Antibody recognition of an actinomycete acyl carrier protein

The largely helical site on this actinomycete acyl carrier protein intersperses carboxylates with exposed leucine and valine side chains. A binder, here an antibody Fv, must cover the nonpolar surface while compensating the charged groups for the water they lose. All structures and binding outcomes described here come from computation, not experiment.

Target sequence: MSTIEERVRKTVAEQLGVDPGVVTNEASFSGDLGADSLGVVELVLAIEDEFGIRLPEVRAREITTVQEAVDCLTALG

Starting Fv: VH: EVQLVESGGGVVQPGGSLRLSCAVSGFTLSRYTMHWVRQAPGKGLDWVSLIKNGDGEKYYADSVKGRFTISRDSSKNSLYLQMNSLRTEDTALYYCAKGDGPGKGSGQYRMAIWGQGTMVTVSS VL: DIQMTQSPSSLSASVGDRVTITCRASQSIWLRLNWYQQKPGKAPKLLIYVASYLRSGVPSRFSGSGSGTDFTLTISSLQPEDFATYYCQQYYYSVSTFGPGTKVDIK

Co-folded model of the target and the binder:
Amino acid sequence: MSTIEERVRKTVAEQLGVDPGVVTNEASFSGDLGADSLGVVELVLAIEDEFGIRLPEVRAREITTVQEAVDCLTALG
Amino acid sequence: EVQLVESGGGVVQPGGSLRLSCAVSGFTLSRYTMHWVRQAPGKGLDWVSLIKNGDGEKYYADSVKGRFTISRDSSKNSLYLQMNSLRTEDTALYYCAKGDGPGKGSGQYRMAIWGQGTMVTVSS
Amino acid sequence: DIQMTQSPSSLSASVGDRVTITCRASQSIWLRLNWYQQKPGKAPKLLIYVASYLRSGVPSRFSGSGSGTDFTLTISSLQPEDFATYYCQQYYYSVSTFGPGTKVDIK
Repeated sequence: MSTIEERVRKTVAEQLGVDPGVVTNEASFSGDLGADSLGVVELVLAIEDEFGIRLPEVRAREITTVQEAVDCLTALG
Repeated sequence: EVQLVESGGGVVQPGGSLRLSCAVSGFTLSRYTMHWVRQAPGKGLDWVSLIKNGDGEKYYADSVKGRFTISRDSSKNSLYLQMNSLRTEDTALYYCAKGDGPGKGSGQYRMAIWGQGTMVTVSS
Repeated sequence: DIQMTQSPSSLSASVGDRVTITCRASQSIWLRLNWYQQKPGKAPKLLIYVASYLRSGVPSRFSGSGSGTDFTLTISSLQPEDFATYYCQQYYYSVSTFGPGTKVDIK
């Protein structure tokens, strides 16, 4: 059984093609993990697919770090 | 060279069955999400089904649920669409299409490479 | 399923014209929208994905915009090879729907 945090970090590492070791909760998708604007959008879509959820557009646009994704998913659930 | 070749279309009566095949080459079938899309003569595109890369989760348009089954056989490099309980409104050219890039994300849901289509006619 | 509409259903234009096609979803799909071009007797061709990103090899005169429910495909200066039918496609939760298409004809 994987925690929300473990599932988010795994999805981020796989989606961006980065070493899981650099995917910290504080890592920003663009600044720290090197995602361009498309990469950030694609990552949010991949997280939604992993968790079987739909985020309001306003909330989806706010997710820029691993911790923000974890916080959003935790609040939904 | 990536190629998708559909076959198995034909003329069938309402209530009948057909199995469509899509022979693929130039890529590993199970690593990509694969789609079926149909187009009735003179009409628009109508998405039918997909099978996801990896463990092969399947999704269907409401109009075909319970009647159509998507499947694949990696040893034969082939995608299939089993069509049962066919109706006249199923008459269409059926395309198979390959998703864009392996893995997760939105690339699964955009159809980057298409076959030529195989025609299915359902008439009495 | 999420319903998609397109406007106009057809249009006539001259080479060099700016062409705008709209697509509307029955509920918010955020950026889950692709655009395709289809010429008679040919399979569709993917042009734009994630609402606004051009597929490699697609001419820069094509652009996409929008999010949520309203999306636009623009051809900034229509060329002879652009006379075709254009379809939008949504893919909310792995289930897709195409719009009904917009036919672009020679004036």

Numbering is sequential along each chain; antibody residues are labelled VH or VL, and unlabelled residues belong to the target. Each candidate is built on and compared with the baseline, the best design so far.

1. The first candidate, VL Tyr92Val/Tyr93Met, replaces two CDR-L3 tyrosines that rest against the loop residue Arg54, the second also hydrogen-bonding to it. The prediction leaves binding about the same, and the baseline stands. Methionine keeps the packing while valine only grazes Arg54, suggesting that neither ring is indispensable at this stage.

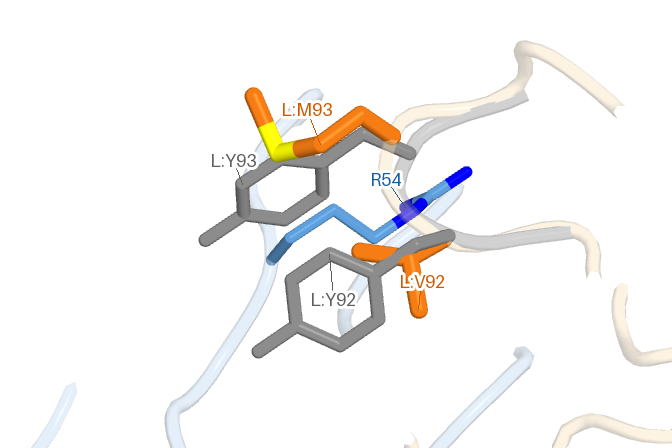
VL Tyr92Val/Tyr93Met near Arg54, with the old binder superposed on the new pose, old side chains gray, new ones orange and target residues blue. Each close-up shows one of several predicted models, with close polar atoms joined by dashes; the text goes by what most predictions agree on, which may be fewer bonds.

2. VL Val50Ala/Tyr93Glu alters a CDR-L2 contact with Leu38 and a tyrosine bonded to Arg54. The modeled complex suggests looser binding. Both new side chains scarcely reach the target, and VH Lys52 loses its salt bridge to Asp49. The glutamate forms no ion pair with Arg54, so the lost packing probably goes uncompensated.

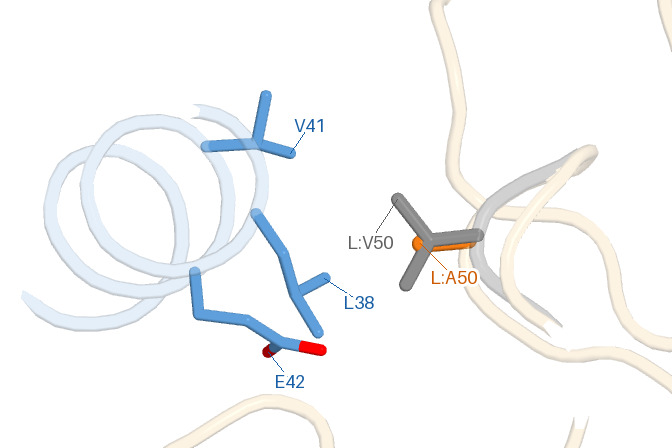
VL Val50Ala beside Leu38, Val41 and Glu42.

3. VH Gly54Asp/VL Tyr91Phe changes a CDR-H2 glycine without stable target contact and a CDR-L3 tyrosine that brushes Leu45. The pair is a predicted gain for binding and enters the baseline. Neither new residue touches the target consistently, but VL Arg32 gains a hydrogen bond to the Leu45 backbone and packing against Arg54, so the benefit may be indirect.

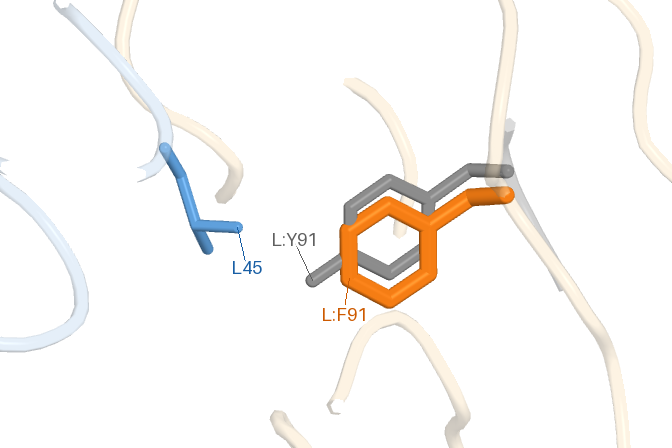
VL Tyr91Phe beside Leu45.

4. VL Leu31Gln/Tyr53Ser puts polar residues where a CDR-L1 leucine meets Val41 and a CDR-L2 tyrosine meets Leu38. Computed binding is weakened relative to the baseline. Serine still contacts Leu38, but glutamine hardly reaches Val41, and VL Arg32 loses its bond to Leu45. Poorer coverage of the nonpolar patch is a plausible cause.

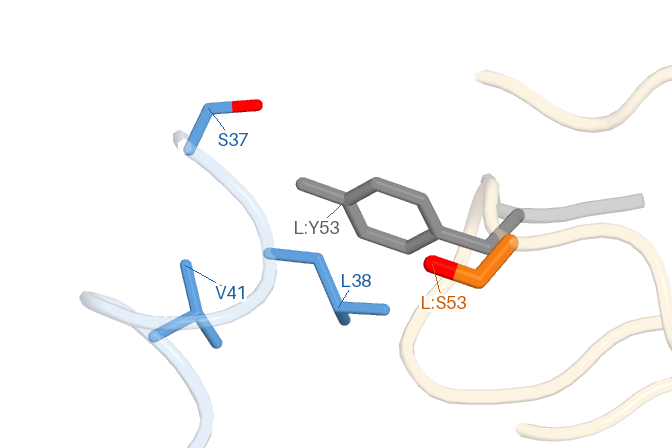
VL Tyr53Ser with Ser37, Leu38 and Val41.

5. VL Leu31Gln/Tyr53Phe alters the same contacts with Val41 and Leu38 while retaining an aromatic ring. On this prediction, the changes would make binding weaker. Phenylalanine stays against Leu38, but the Val41 contact fades and VL Arg32 again loses its bond to Leu45. Suspicion falls on the shared glutamine, although it is never tested alone.

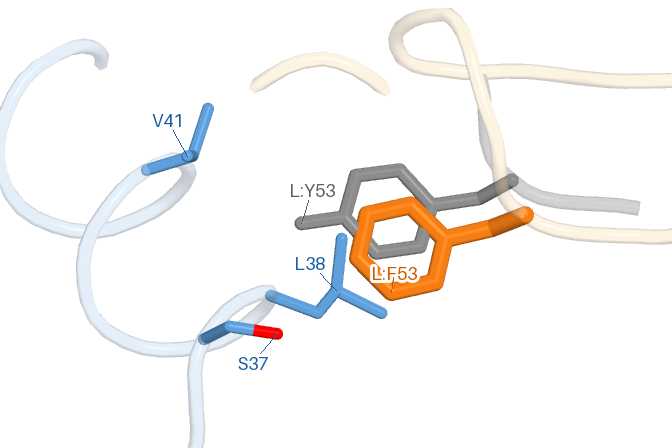
VL Tyr53Phe with Ser37, Leu38 and Val41.

6. VL Tyr53Phe/Tyr93Phe removes the hydroxyls from rings lying against Leu38 and Arg54. The modeled complex suggests tighter binding, and both changes are carried forward. The contacts are unchanged and do not explain the gain, though the result further implicates glutamine in the preceding candidate.

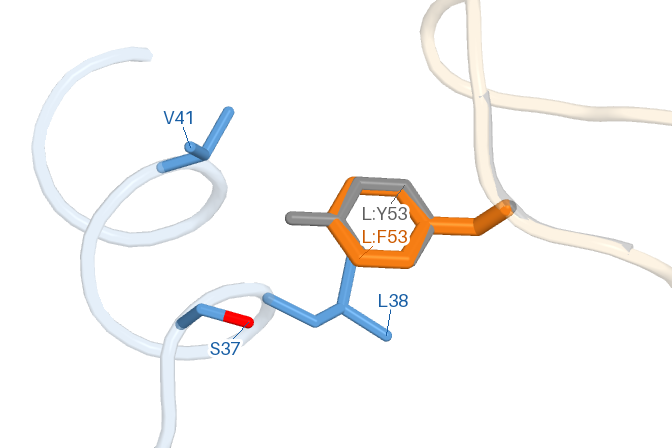
VL Tyr53Phe beside Ser37, Leu38 and Val41.

7. VL Arg32Phe/Tyr92Ile replaces a CDR-L1 arginine that pairs with Glu48 and Asp49 and bonds to the Leu45 backbone, together with a tyrosine contacting Arg54. This is a large predicted loss for binding. The pose shifts, phenylalanine settling on Val41 and Leu45 and isoleucine on Glu57, while VH Arg110 parts from Glu42. Nonpolar packing apparently cannot replace the lost salt bridges.

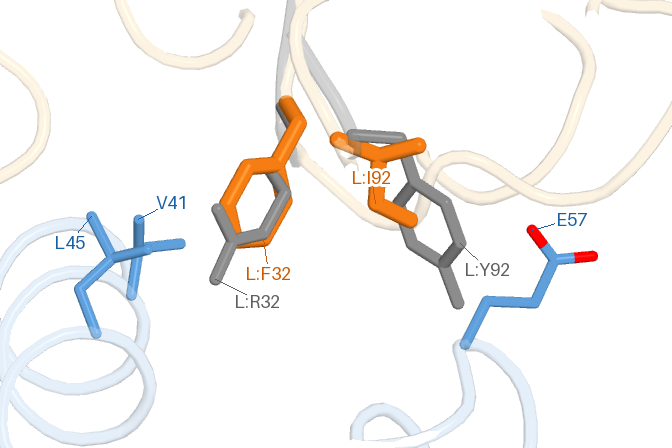
VL Arg32Phe/Tyr92Ile with Val41, Leu45 and Glu57, the old binder superposed on the new pose.

8. VH Arg110Thr/VL Phe53Ile exchanges the CDR-H3 arginine paired with Glu42 and the ring covering Leu38. Binding is computed to weaken relative to the baseline. Isoleucine maintains the Leu38 contact, whereas threonine, short and neutral, finds no lasting partner. The missing salt bridge is the likelier cause.

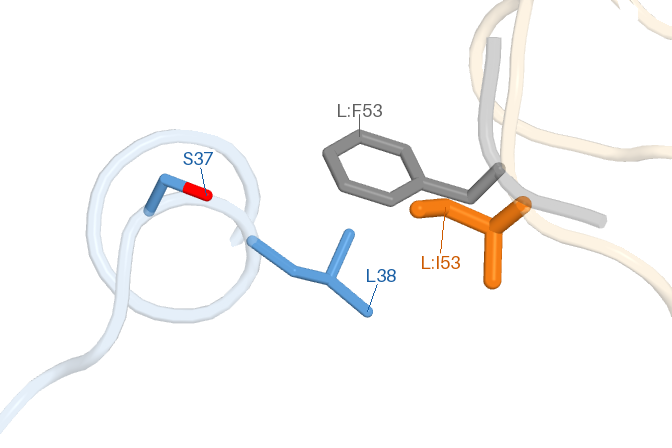
VL Phe53Ile beside Ser37 and Leu38.

9. VL Phe53Tyr/Val95Pro restores the hydroxyl to the ring on Leu38 and replaces a CDR-L3 valine lacking stable target contact. On this prediction, binding would be stronger, and the candidate becomes the baseline. Tyrosine hydrogen-bonds to Ser37, VH Lys104 gains packing against Ala46 and Asp49, and VH Gly105 makes a backbone hydrogen bond to Asp49. Proline remains off the target and may stiffen its loop, but the two contributions cannot be separated.

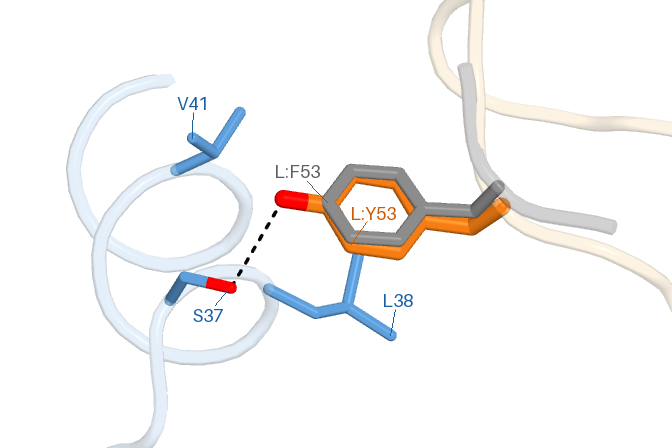
VL Phe53Tyr with Ser37, Leu38 and Val41.

10. VL Leu31Lys/Phe93Met changes the leucine on Val41 and a ring that now only skims Arg54. The modeled complex suggests looser binding. Lysine still lies against Val41, methionine makes no persistent contact, and the newly gained CDR-H3 contacts disappear. Like glutamine, lysine may suit the nonpolar Val41 less well than leucine does.

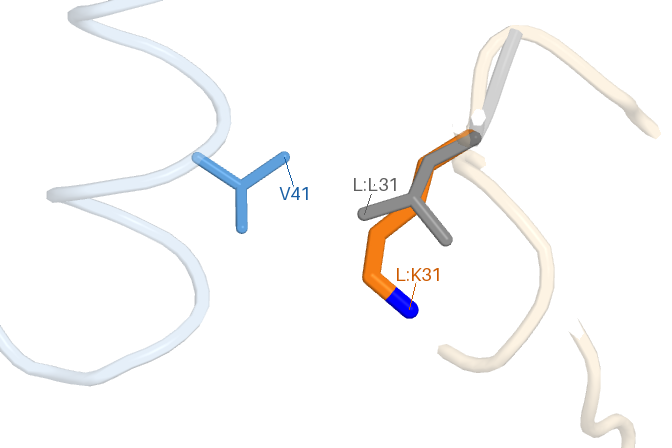
VL Leu31Lys beside Val41.

11. VH Lys104Gln/VL Tyr92Pro replaces a lysine that lies along Ala46 and Asp49 and pairs with Glu50, and a tyrosine that meets Arg54 through packing and a backbone hydrogen bond. The result is a large predicted loss. In a shifted pose, glutamine merely brushes Asp49, while proline contacts Leu45 and Arg54 without that bond. Lost charge and a constrained backbone may both contribute.

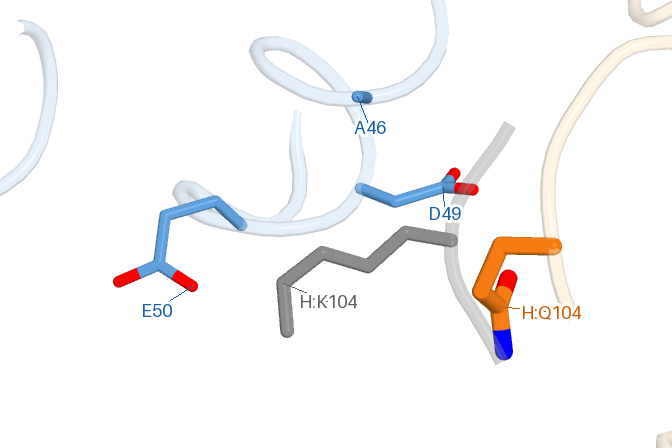
VH Lys104Gln with Ala46, Asp49 and Glu50.

12. VL Tyr92Asp/Phe93His alters the tyrosine held against Arg54 and its lightly touching neighbour. Computed binding is greatly weakened relative to the baseline. Aspartate forms a salt bridge with Arg54 and histidine remains peripheral, but VH Lys104 loses its bridge to Glu50 and VH Ser106 its backbone bond to Glu42. The new ion pair seems insufficient to offset these losses.

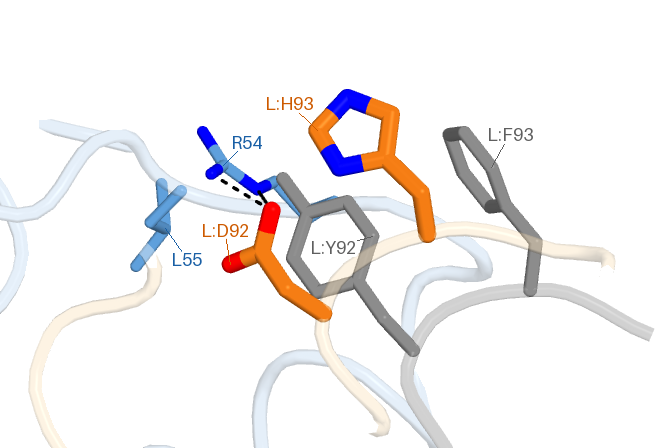
VL Tyr92Asp/Phe93His beside Arg54 and Leu55.

13. VH Gly105Arg/VL Tyr92Glu places charges at the glycine bonded to Asp49 and the tyrosine on Arg54. On this prediction, binding would be much weaker. Each new residue forms a salt bridge with its predecessor's partner, yet the same CDR-H3 bonds to Glu50 and Glu42 break. The loop may not accommodate arginine, or an added carboxylate may be unwelcome near so acidic a surface.

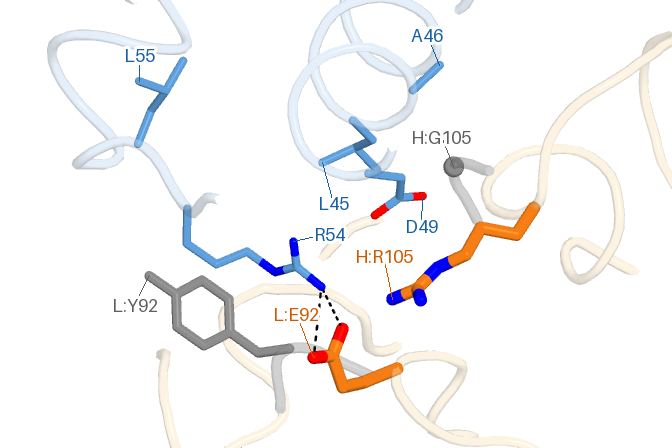
VH Gly105Arg/VL Tyr92Glu with Leu45, Ala46, Asp49, Arg54 and Leu55.

14. VL Trp30Asn/Tyr49Phe changes the CDR-L1 tryptophan spanning Val44, Leu45, Glu57 and Ala60, and a framework tyrosine on Leu38. The modeled complex suggests far looser binding. Phenylalanine preserves the Leu38 contact, but asparagine offers only a hydrogen bond to the Leu55 backbone, and CDR-H3 loses contacts with Ala46 and Asp49. Removal of the broad indole surface probably dominates.

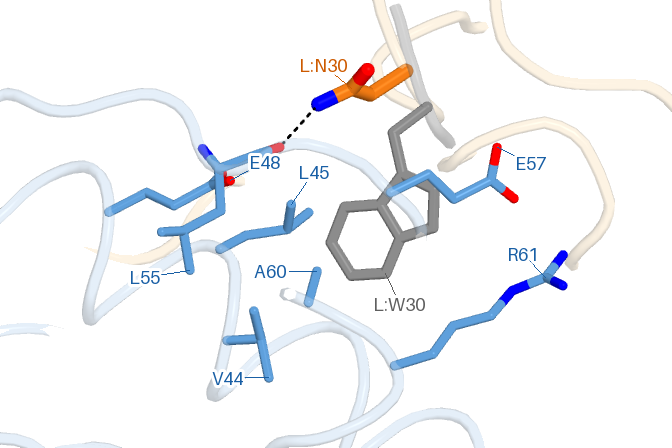
VL Trp30Asn among residues including Val44, Leu45, Leu55, Glu57 and Ala60.

15. VL Trp30Val/Arg32Leu substitutes aliphatic residues for that broadly packed tryptophan and the arginine paired with Glu48 and Asp49. The pair is a large predicted loss for binding. Valine reaches only Glu57 and leucine only Leu45, suggesting that hydrophobicity alone replaces neither the ring's size nor the arginine's polar bonds.

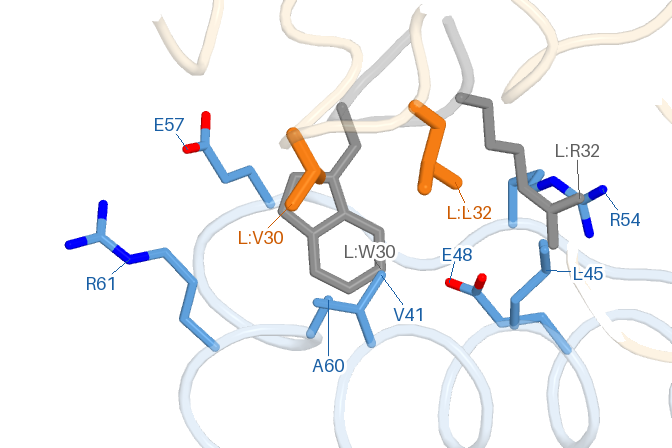
VL Trp30Val/Arg32Leu among residues including Leu45, Glu48, Arg54, Glu57 and Ala60.

The best design overall is candidate 9, which carries VH Gly54Asp and VL Tyr91Phe/Tyr93Phe/Val95Pro, with VL Tyr53 restored. It is predicted to bind far better than the starting Fv, and its interface is modeled with confidence.

Final Fv: VH: EVQLVESGGGVVQPGGSLRLSCAVSGFTLSRYTMHWVRQAPGKGLDWVSLIKNDDGEKYYADSVKGRFTISRDSSKNSLYLQMNSLRTEDTALYYCAKGDGPGKGSGQYRMAIWGQGTMVTVSS VL: DIQMTQSPSSLSASVGDRVTITCRASQSIWLRLNWYQQKPGKAPKLLIYVASYLRSGVPSRFSGSGSGTDFTLTISSLQPEDFATYYCQQFYFSPSTFGPGTKVDIK

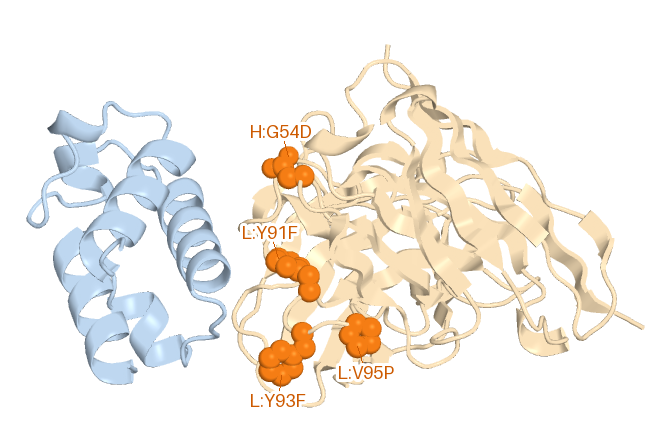
The final complex, with the target pale blue, the binder pale orange and side chains that differ from the start as orange spheres.

The predictions favor a binder that meets the helical carboxylates with long cationic side chains: VL Arg32 at Glu48 and Asp49, VH Lys104 at Glu50 and VH Arg110 at Glu42. The small residues VH Gly105 and VH Ser106 add backbone hydrogen bonds alongside. The nonpolar surface is best served by a large aromatic, VL Trp30, over Val44 and Leu45, the aliphatic VL Leu31 on Val41, and the rings of VL Tyr49 and VL Tyr53 on Leu38. Against Arg54, the neutral VL Tyr92 is favored, although valine is tolerated in the starting background.

The predicted gains come from modest changes around this core. Because all changes come in pairs, individual attributions remain inferences, but the predictions weigh against removing those cations, shrinking the tryptophan, placing polar residues over Val41, or setting acids opposite Arg54, even when they form a salt bridge.